# A nanobody against an aspartyl protease, change by change

A leucine in a loop of the target, an aspartyl protease, is the landmark of this binding site. The starting nanobody gathers around it, touching it with nonpolar side chains and hydrogen bonding to its backbone. From there the site runs along a short strand into a helix bearing glutamates.

Target sequence: MATFEWGNVNIRGEVKIELGINDLLSFDVDGIPYSITLDTGTYVTVRELHTSEFVEALSQKVIAQQIPIDVLLGGSLDDQGKVNYIVFNHKNPNGKITNFRGTMKSLIFK

Starting nanobody: QVQLQESGGGLVQPGGSLRLSCAASGFTFSNYYMSWVRQAPGEGREWVSSIFRSGTIKYYADSVKGRFTIARDNVKNTLYLLMDSLKSDDTAVYYCARVESKTREISWGQGTQVTVSS

Backbone model:
Amino acid sequence: MATFEWGNVNIRGEVKIELGINDLLSFDVDGIPYSITLDTGTYVTVRELHTSEFVEALSQKVIAQQIPIDVLLGGSLDDQGKVNYIVFNHKNPNGKITNFRGTMKSLIFK
Amino acid sequence: QVQLQESGGGLVQPGGSLRLSCAASGFTFSNYYMSWVRQAPGEGREWVSSIFRSGTIKYYADSVKGRFTIARDNVKNTLYLLMDSLKSDDTAVYYCARVESKTREISWGQGTQVTVSS
């Protein structure tokens, strides 16, 4: 029973997005395909204060398309690992998020 | 000149509540993520909570989750920490923090003392 879809690439520090190179993330929510893109820029995650421009930018795109998911910053100062991951959470606990793909995928999933 | 001024600390009994405030000036408050960090005597600094720019995305340390609430008022340029169900382990100096993402420089307030004692 999975309620969260965890990324497994450490996003701590800088993530650099360049239009047309690594800016596209696609996935299915309850079988419906969605795509989001980020603008060219450097997106900083500060683990010590649990803040992330990358998470915020993805969250804003999700909200703008009314996709029924949350994008969350995983990892904290309380974890045994000193890393941060992107976490995707369906707003319906029985819902599914599947088929992550696109040029941004490798920045989030190994 | 970034300025952060904490207030609202004090002495409270276990189970009590406090509301901390952090008045911000010298920068465009709404453009910055804000955090609360605490330091108990003889301890390192412990991250408590962070709030993103619009105020809708919030995170908490496991030790305070469900008891503390972070909030911000981007009109009044003020950060808040509402602390409920306080325990002796919450005793610390509480600092308001702003992070400059490009340089990763952290600006700190002077701190406000919270003491939870019977």

All structures and outcomes here come from structure prediction, not from binding measurements. Residues are numbered sequentially along each chain, rather than by an antibody scheme.

The leucine is target L49, the strand H50 to S52, and the glutamates E53 and E56. Binder W47, S50, V99 and I106 meet the leucine, while binder Y33, F52 and R53 reach the helix. Each mutant is made from the running best and compared with it.

## CDR2 and CDR3 along the target's loop and strands

The first mutant changes S to N at position 50, in the binder's CDR2, and predicted binding is much weaker. The serine hydrogen bonds to the backbone of target L49. Asparagine can form such bonds too, yet the nanobody can no longer be placed reliably, which suggests too little room for a longer side chain.

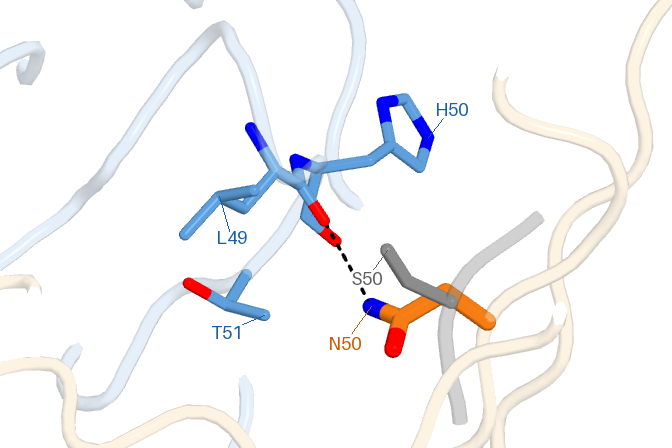
S to N at binder position 50, with the old side chain in gray, the new one in orange, and target L49, H50 and T51 in blue. Dashes in these pictures mark polar contacts in a single prediction; only those that persist from model to model count as bonds in the text.

In CDR3, S to F at position 101 comes out behind in the prediction. The serine only grazes target V44 and E53. With phenylalanine the binding arrangement is uncertain, so a poor fit for the broad, rigid ring is just one possible explanation.

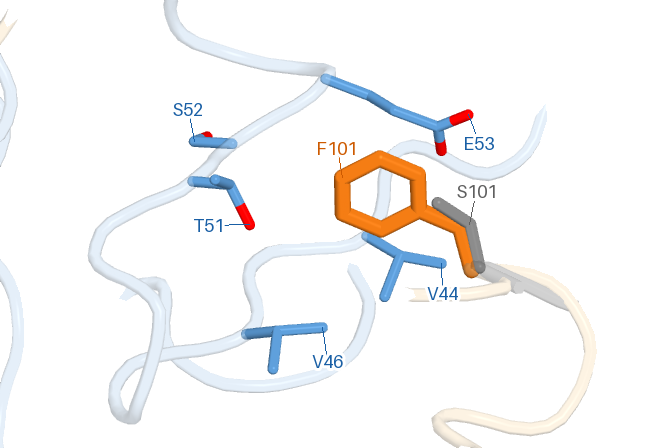
S to F at binder position 101, near target V44, V46, T51 and E53.

Changing F to E at position 52 is expected to hurt greatly. This CDR2 ring lies against target T51, S52 and E56, whereas the mutant has no dependable placement. Glutamate removes the aromatic surface and probably brings a negative charge close to the target's acidic helix.

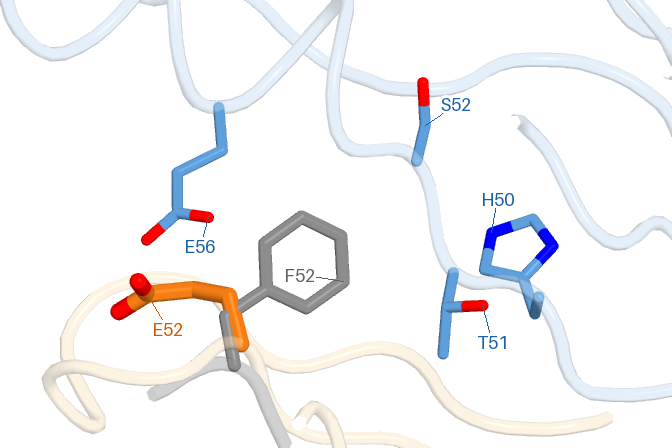
F to E at binder position 52, with target T51, S52 and E56.

With S to P at position 101, the nanobody is a poorer predicted binder. Serine's light touch on target V44 and E53 gives way to an unresolved interface. Proline restricts the backbone and lacks an amide hydrogen, so it may disturb the shape of CDR3.

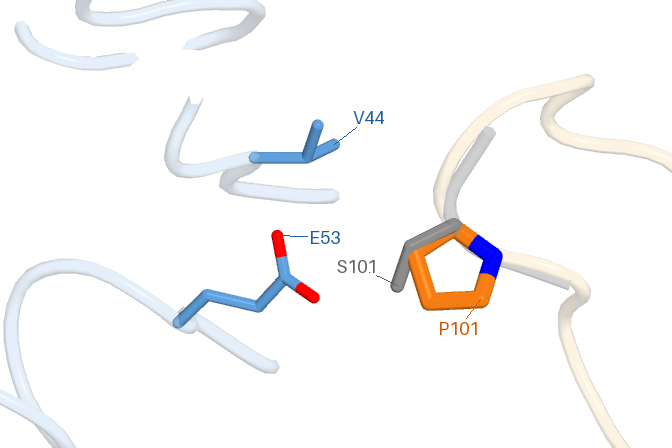
S to P at binder position 101, beside target V44 and E53.

The mutant with R to A at position 53 comes out far behind in the prediction. The binder's arginine forms salt bridges with target E53 and E56. Alanine has neither the charge nor the reach to do so, and no convincing complex emerges. Charge pairing with the helix appears to matter.

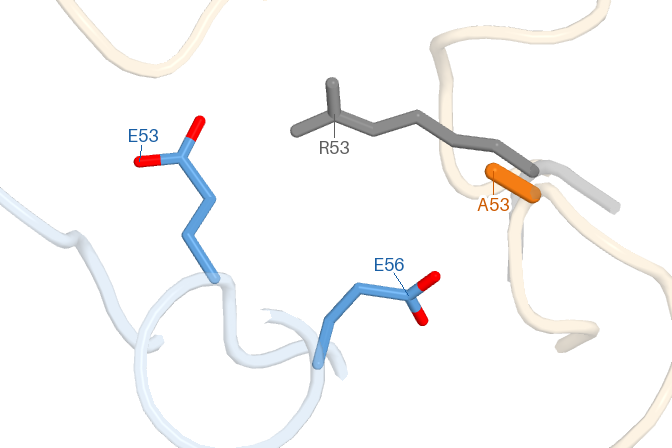
R to A at binder position 53, with target E53 and E56.

S to M at position 101 makes predicted binding much stronger. Where serine scarcely reached the target, methionine rests against its V44, V46, T51 and E53. A flexible, nonpolar chain can plausibly follow the contours of the valines and threonine in a way that phenylalanine and proline cannot. This mutant becomes the running best.

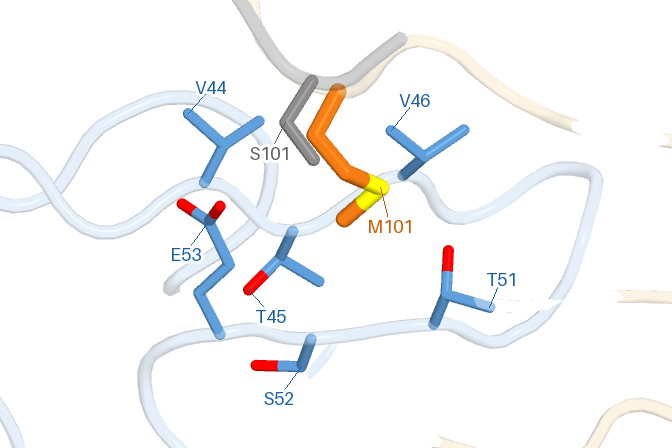
S to M at binder position 101, among target V44, V46, T51 and E53.

In CDR1, S to N at position 35 gives a much poorer predicted binder. The serine sits just within reach of target L49 and T51, and with asparagine the docking is unreliable. Sparse contact need not mean spare room: the larger amide may crowd its neighbours.

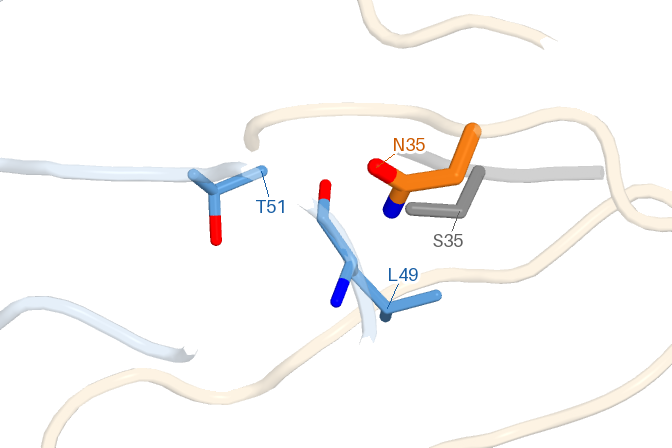
S to N at binder position 35, near target L49 and T51.

## The aromatic residues of CDR1 and CDR2

Predicted binding is much weaker after F to A at position 52. In the running best, the ring covers target T51, S52, V55 and E56, while the alanine mutant finds no clear position on the target. Since alanine adds no charge, losing the ring seems costly in itself.

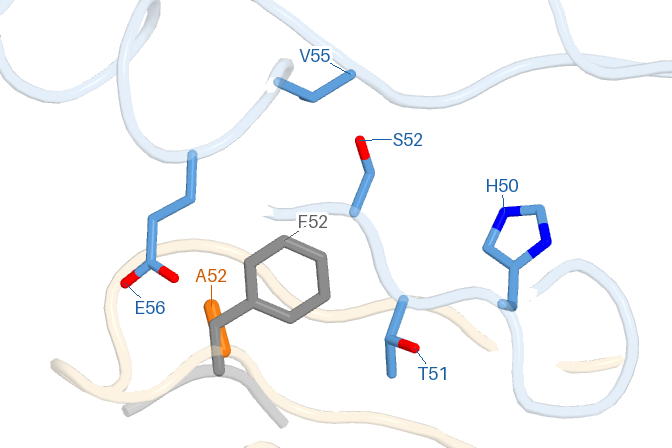
F to A at binder position 52, with target T51, S52, V55 and E56.

The next mutant combines F to Y at position 52 with I to L at position 57, and it comes out ahead in the prediction. Tyrosine stays against target T51 and E56 and adds hydrogen bonds to the backbone of target H50 and S52. Leucine keeps isoleucine's contact with target E56 and also meets S59. A hydroxyl suits the polar backbone of a strand, but this mutant alone cannot divide the credit. Both changes are carried forward.

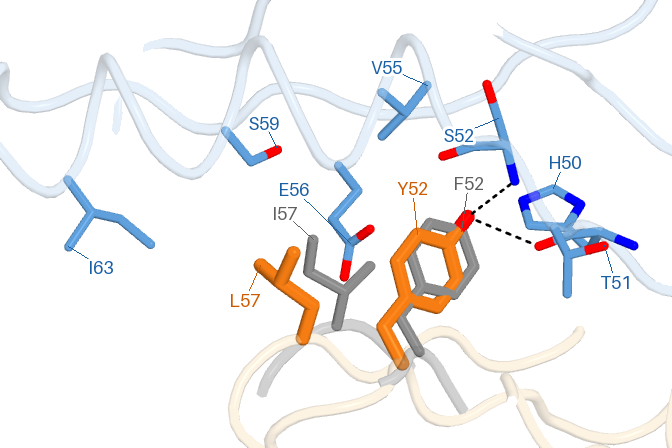
F to Y at binder position 52 and I to L at position 57, with target H50, S52, E56 and S59.

Y to F at position 59 is expected to help. The tyrosine lies against target H50 and L72 and hydrogen bonds to the backbone of target V71. Phenylalanine gives up that bond, retains the packing and also reaches target L73. A nonpolar ring may settle better against these leucines. The change joins the running best.

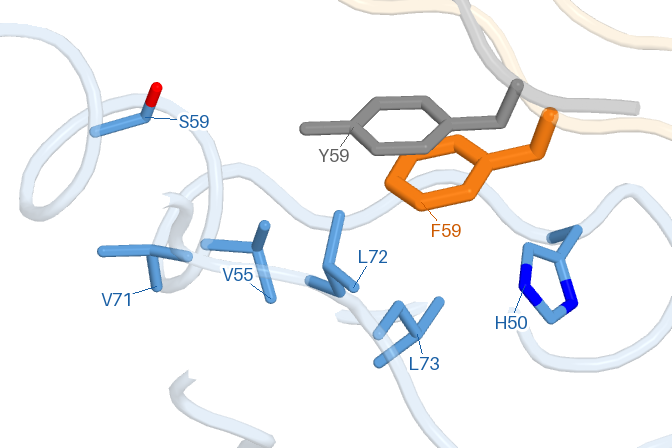
Y to F at binder position 59, with target H50, V71, L72 and L73.

Changing Y to H at position 33 leaves a far poorer predicted binder. This CDR1 tyrosine contacts target T51, E53 and E56, hydrogen bonding to the E53 backbone and to E56. Histidine retains only the contact with target T51, probably because it is too short to reach the helix.

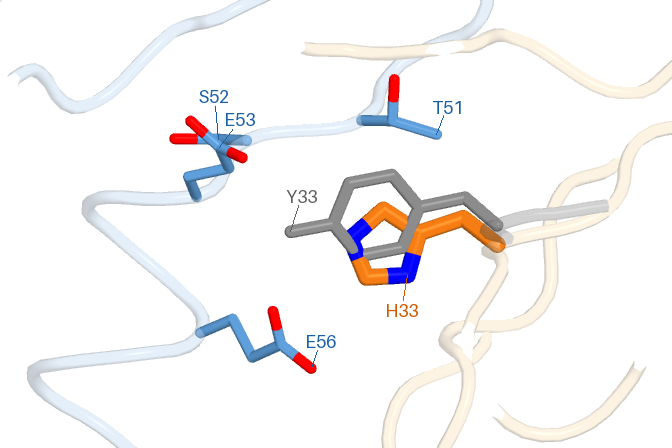
Y to H at binder position 33, beside target T51, E53 and E56.

Y to K at position 33 comes out far behind in the prediction. Lysine could in principle pair with the target's glutamates, but no trustworthy arrangement replaces the tyrosine's packing and hydrogen bonds. Positive charge is apparently no substitute for a ring that holds a hydroxyl in place.

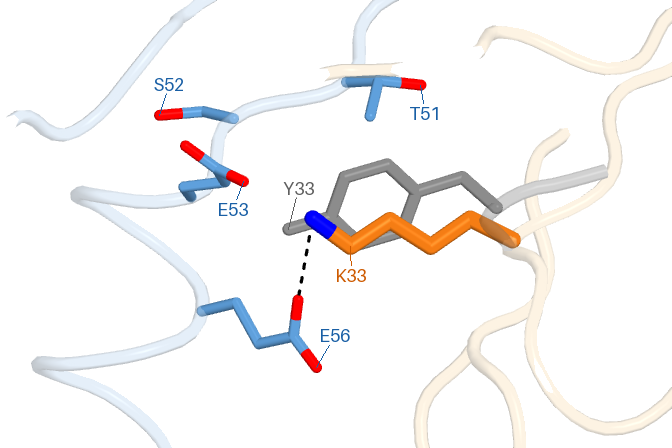
Y to K at binder position 33, near target T51, S52, E53 and E56.

## CDR2 from the target's loop to its helix

Together, S to Q at position 50 and L to I at position 57 make predicted binding much weaker. Glutamine keeps serine's bond to the target L49 backbone and adds one to T51. Isoleucine rests on target E56, S59 and I63, whereas leucine only skims the target in the running best.

Elsewhere, binder R104 and I106 gain contact with target E48, but binder W47 loses its bond to the target L49 backbone, and binder Y52 loses its bond to target H50 and its packing against T51. Glutamine may push these neighbours out of place, though the changes are not tested separately.

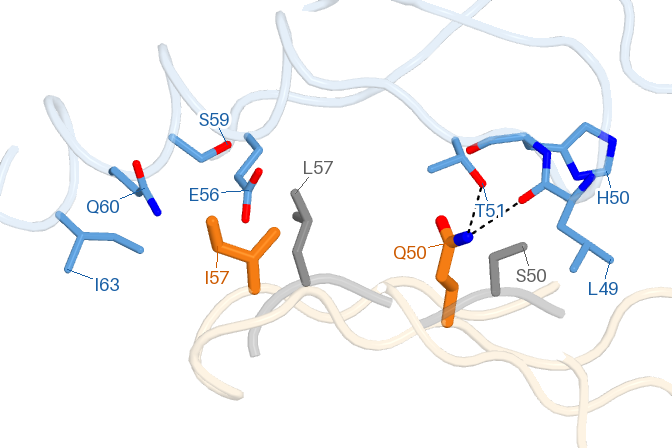
S to Q at binder position 50 and L to I at position 57, with target L49, T51, E56, S59 and I63.

S to I at position 54 leaves predicted binding about the same. Serine brushes target E56, while isoleucine lies against target E56 and Q60 and bonds to E56 through its own backbone. Binder Y52 and R53 gain some packing, and binder R104 loses its contact with target V46. Gains and losses may cancel, and the running best keeps serine.

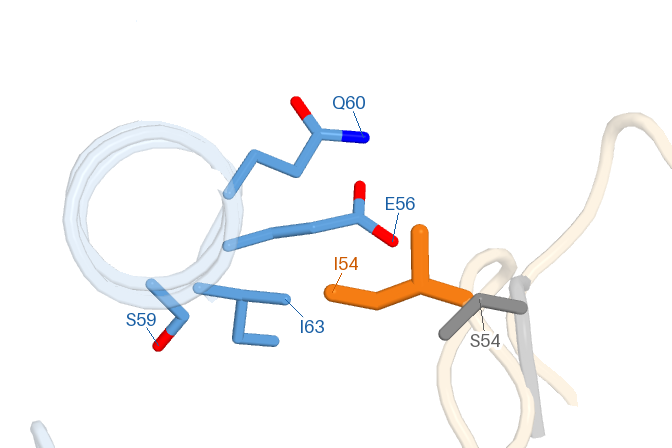
S to I at binder position 54, near target E56, S59, Q60 and I63.

Y to W at position 52 is expected to hurt badly. Tryptophan preserves the packing, extends it to target V55 and still bonds to the target H50 backbone, but the bond to target S52 disappears. Binder F59 also loses touch with target L72, and binder R104 with target V46. The larger ring may shift the nanobody's seating.

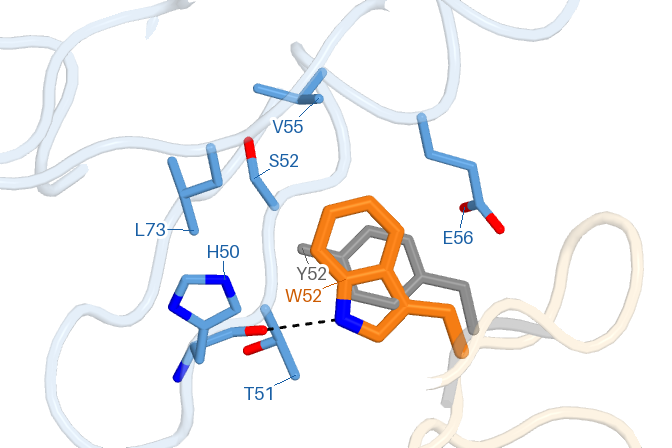
Y to W at binder position 52, with target H50, S52, V55 and E56.

With F to H at position 59, predicted binding is weaker. Histidine meets the same target residues as phenylalanine, H50, L72 and L73, but binder Y52 loses its bond to the target H50 backbone. As with tyrosine here, a more polar ring seems less suited to the leucines.

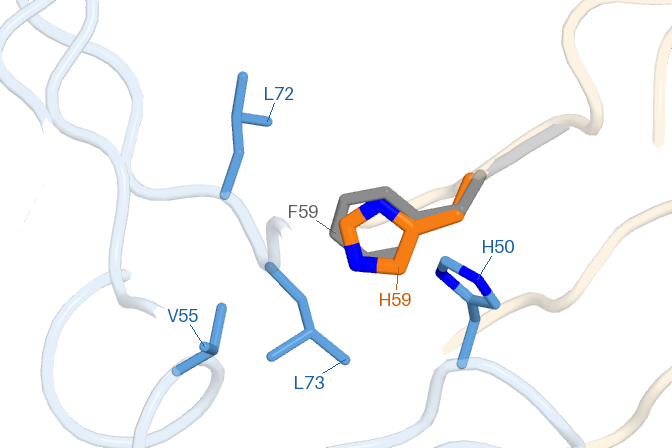
F to H at binder position 59, beside target H50, L72 and L73.

Changing Y back to F at position 52 puts the mutant far behind in the prediction. The ring still lies against target T51, S52 and E56, but the bonds to the backbone of target H50 and S52 are gone. Only the hydroxyl differs, so this mutant isolates its value in the running best and suggests that it contributed to the earlier paired gain.

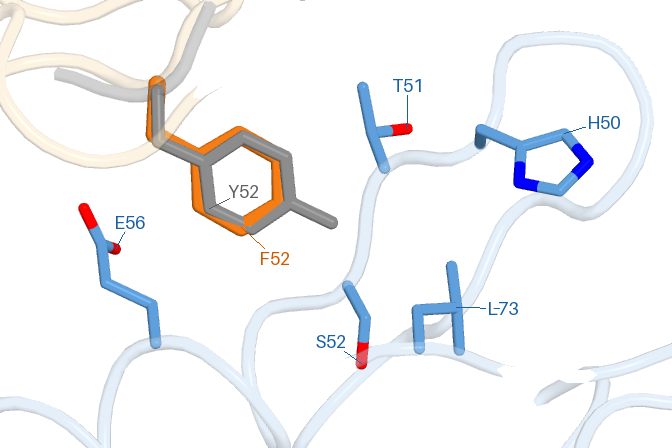
Y to F at binder position 52, with target H50, T51, S52 and E56.

Pairing S to N at position 50 with R to G at position 53 yields a much poorer predicted binder. Asparagine bonds to the target backbone at H50 as well as L49, while glycine gives up arginine's salt bridge and backbone hydrogen bond to target E56. Binder Y52 loses its bond to target H50 and its contact with T51, and binder F59 trades target H50 for V55. Given the earlier single changes at these positions, both may contribute.

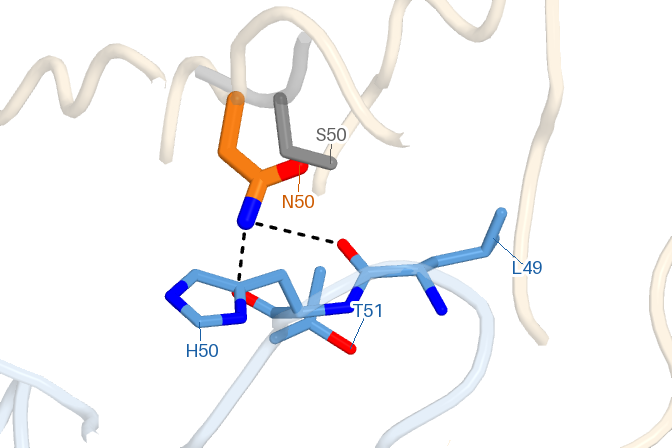
S to N at binder position 50, with target L49, H50 and T51.

After L to Y at position 57, predicted binding is far weaker. Leucine makes only glancing contact with target V55, E56, S59 and V71. Tyrosine lies against target E56, S59 and I63 and bonds to the Q60 backbone. These contacts look favorable and do not explain the result.

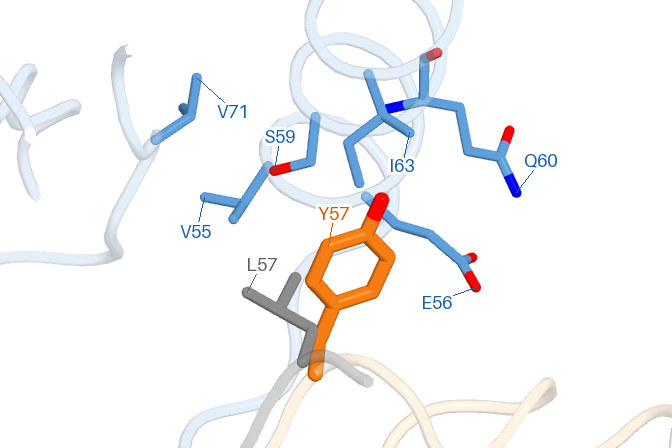
L to Y at binder position 57, near target E56, S59, Q60 and I63.

## The whole interface

The overall best design carries F to Y at position 52, I to L at position 57, Y to F at position 59 and S to M at position 101. Its predicted binding is much stronger than that of the starting nanobody, and its interface is modelled with confidence.

Final nanobody: QVQLQESGGGLVQPGGSLRLSCAASGFTFSNYYMSWVRQAPGEGREWVSSIYRSGTLKFYADSVKGRFTIARDNVKNTLYLLMDSLKSDDTAVYYCARVEMKTREISWGQGTQVTVSS

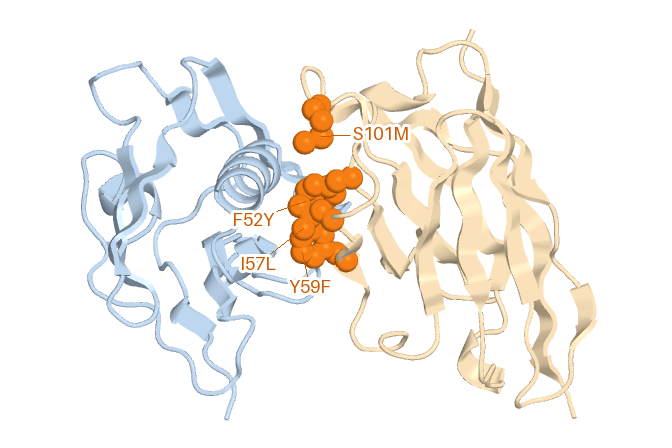
The final complex, with the target in pale blue, the binder in pale orange and the side chains that differ from the start as orange spheres.

Along the target's strand and acidic helix, the predictions favor precisely placed polar groups: binder Y33 bonding to target E53 and E56, binder Y52 bonding to the strand backbone, and positively charged binder R53 pairing with target E56. On the nonpolar patches, they favor a flexible methionine at binder position 101, against target V44 and V46, and phenylalanine at binder position 59, against target L72 and L73.

Around target L49, they favor small serines at binder positions 35 and 50. Binder W47, V99 and I106 also hold this leucine, though no mutant tests them. Binder position 54 tolerates isoleucine, and the separate benefit of leucine over isoleucine at position 57 is unknown.

In the binder, the predictions argue against amide side chains at 35 and 50, histidine or lysine at 33, replacing the tyrosine at 52, removing the arginine at 53, tyrosine at 57, polar rings at 59, and phenylalanine or proline at 101. Extra contacts alone do not make a better predicted binder, especially when existing hydrogen bonds to the target's backbone are lost.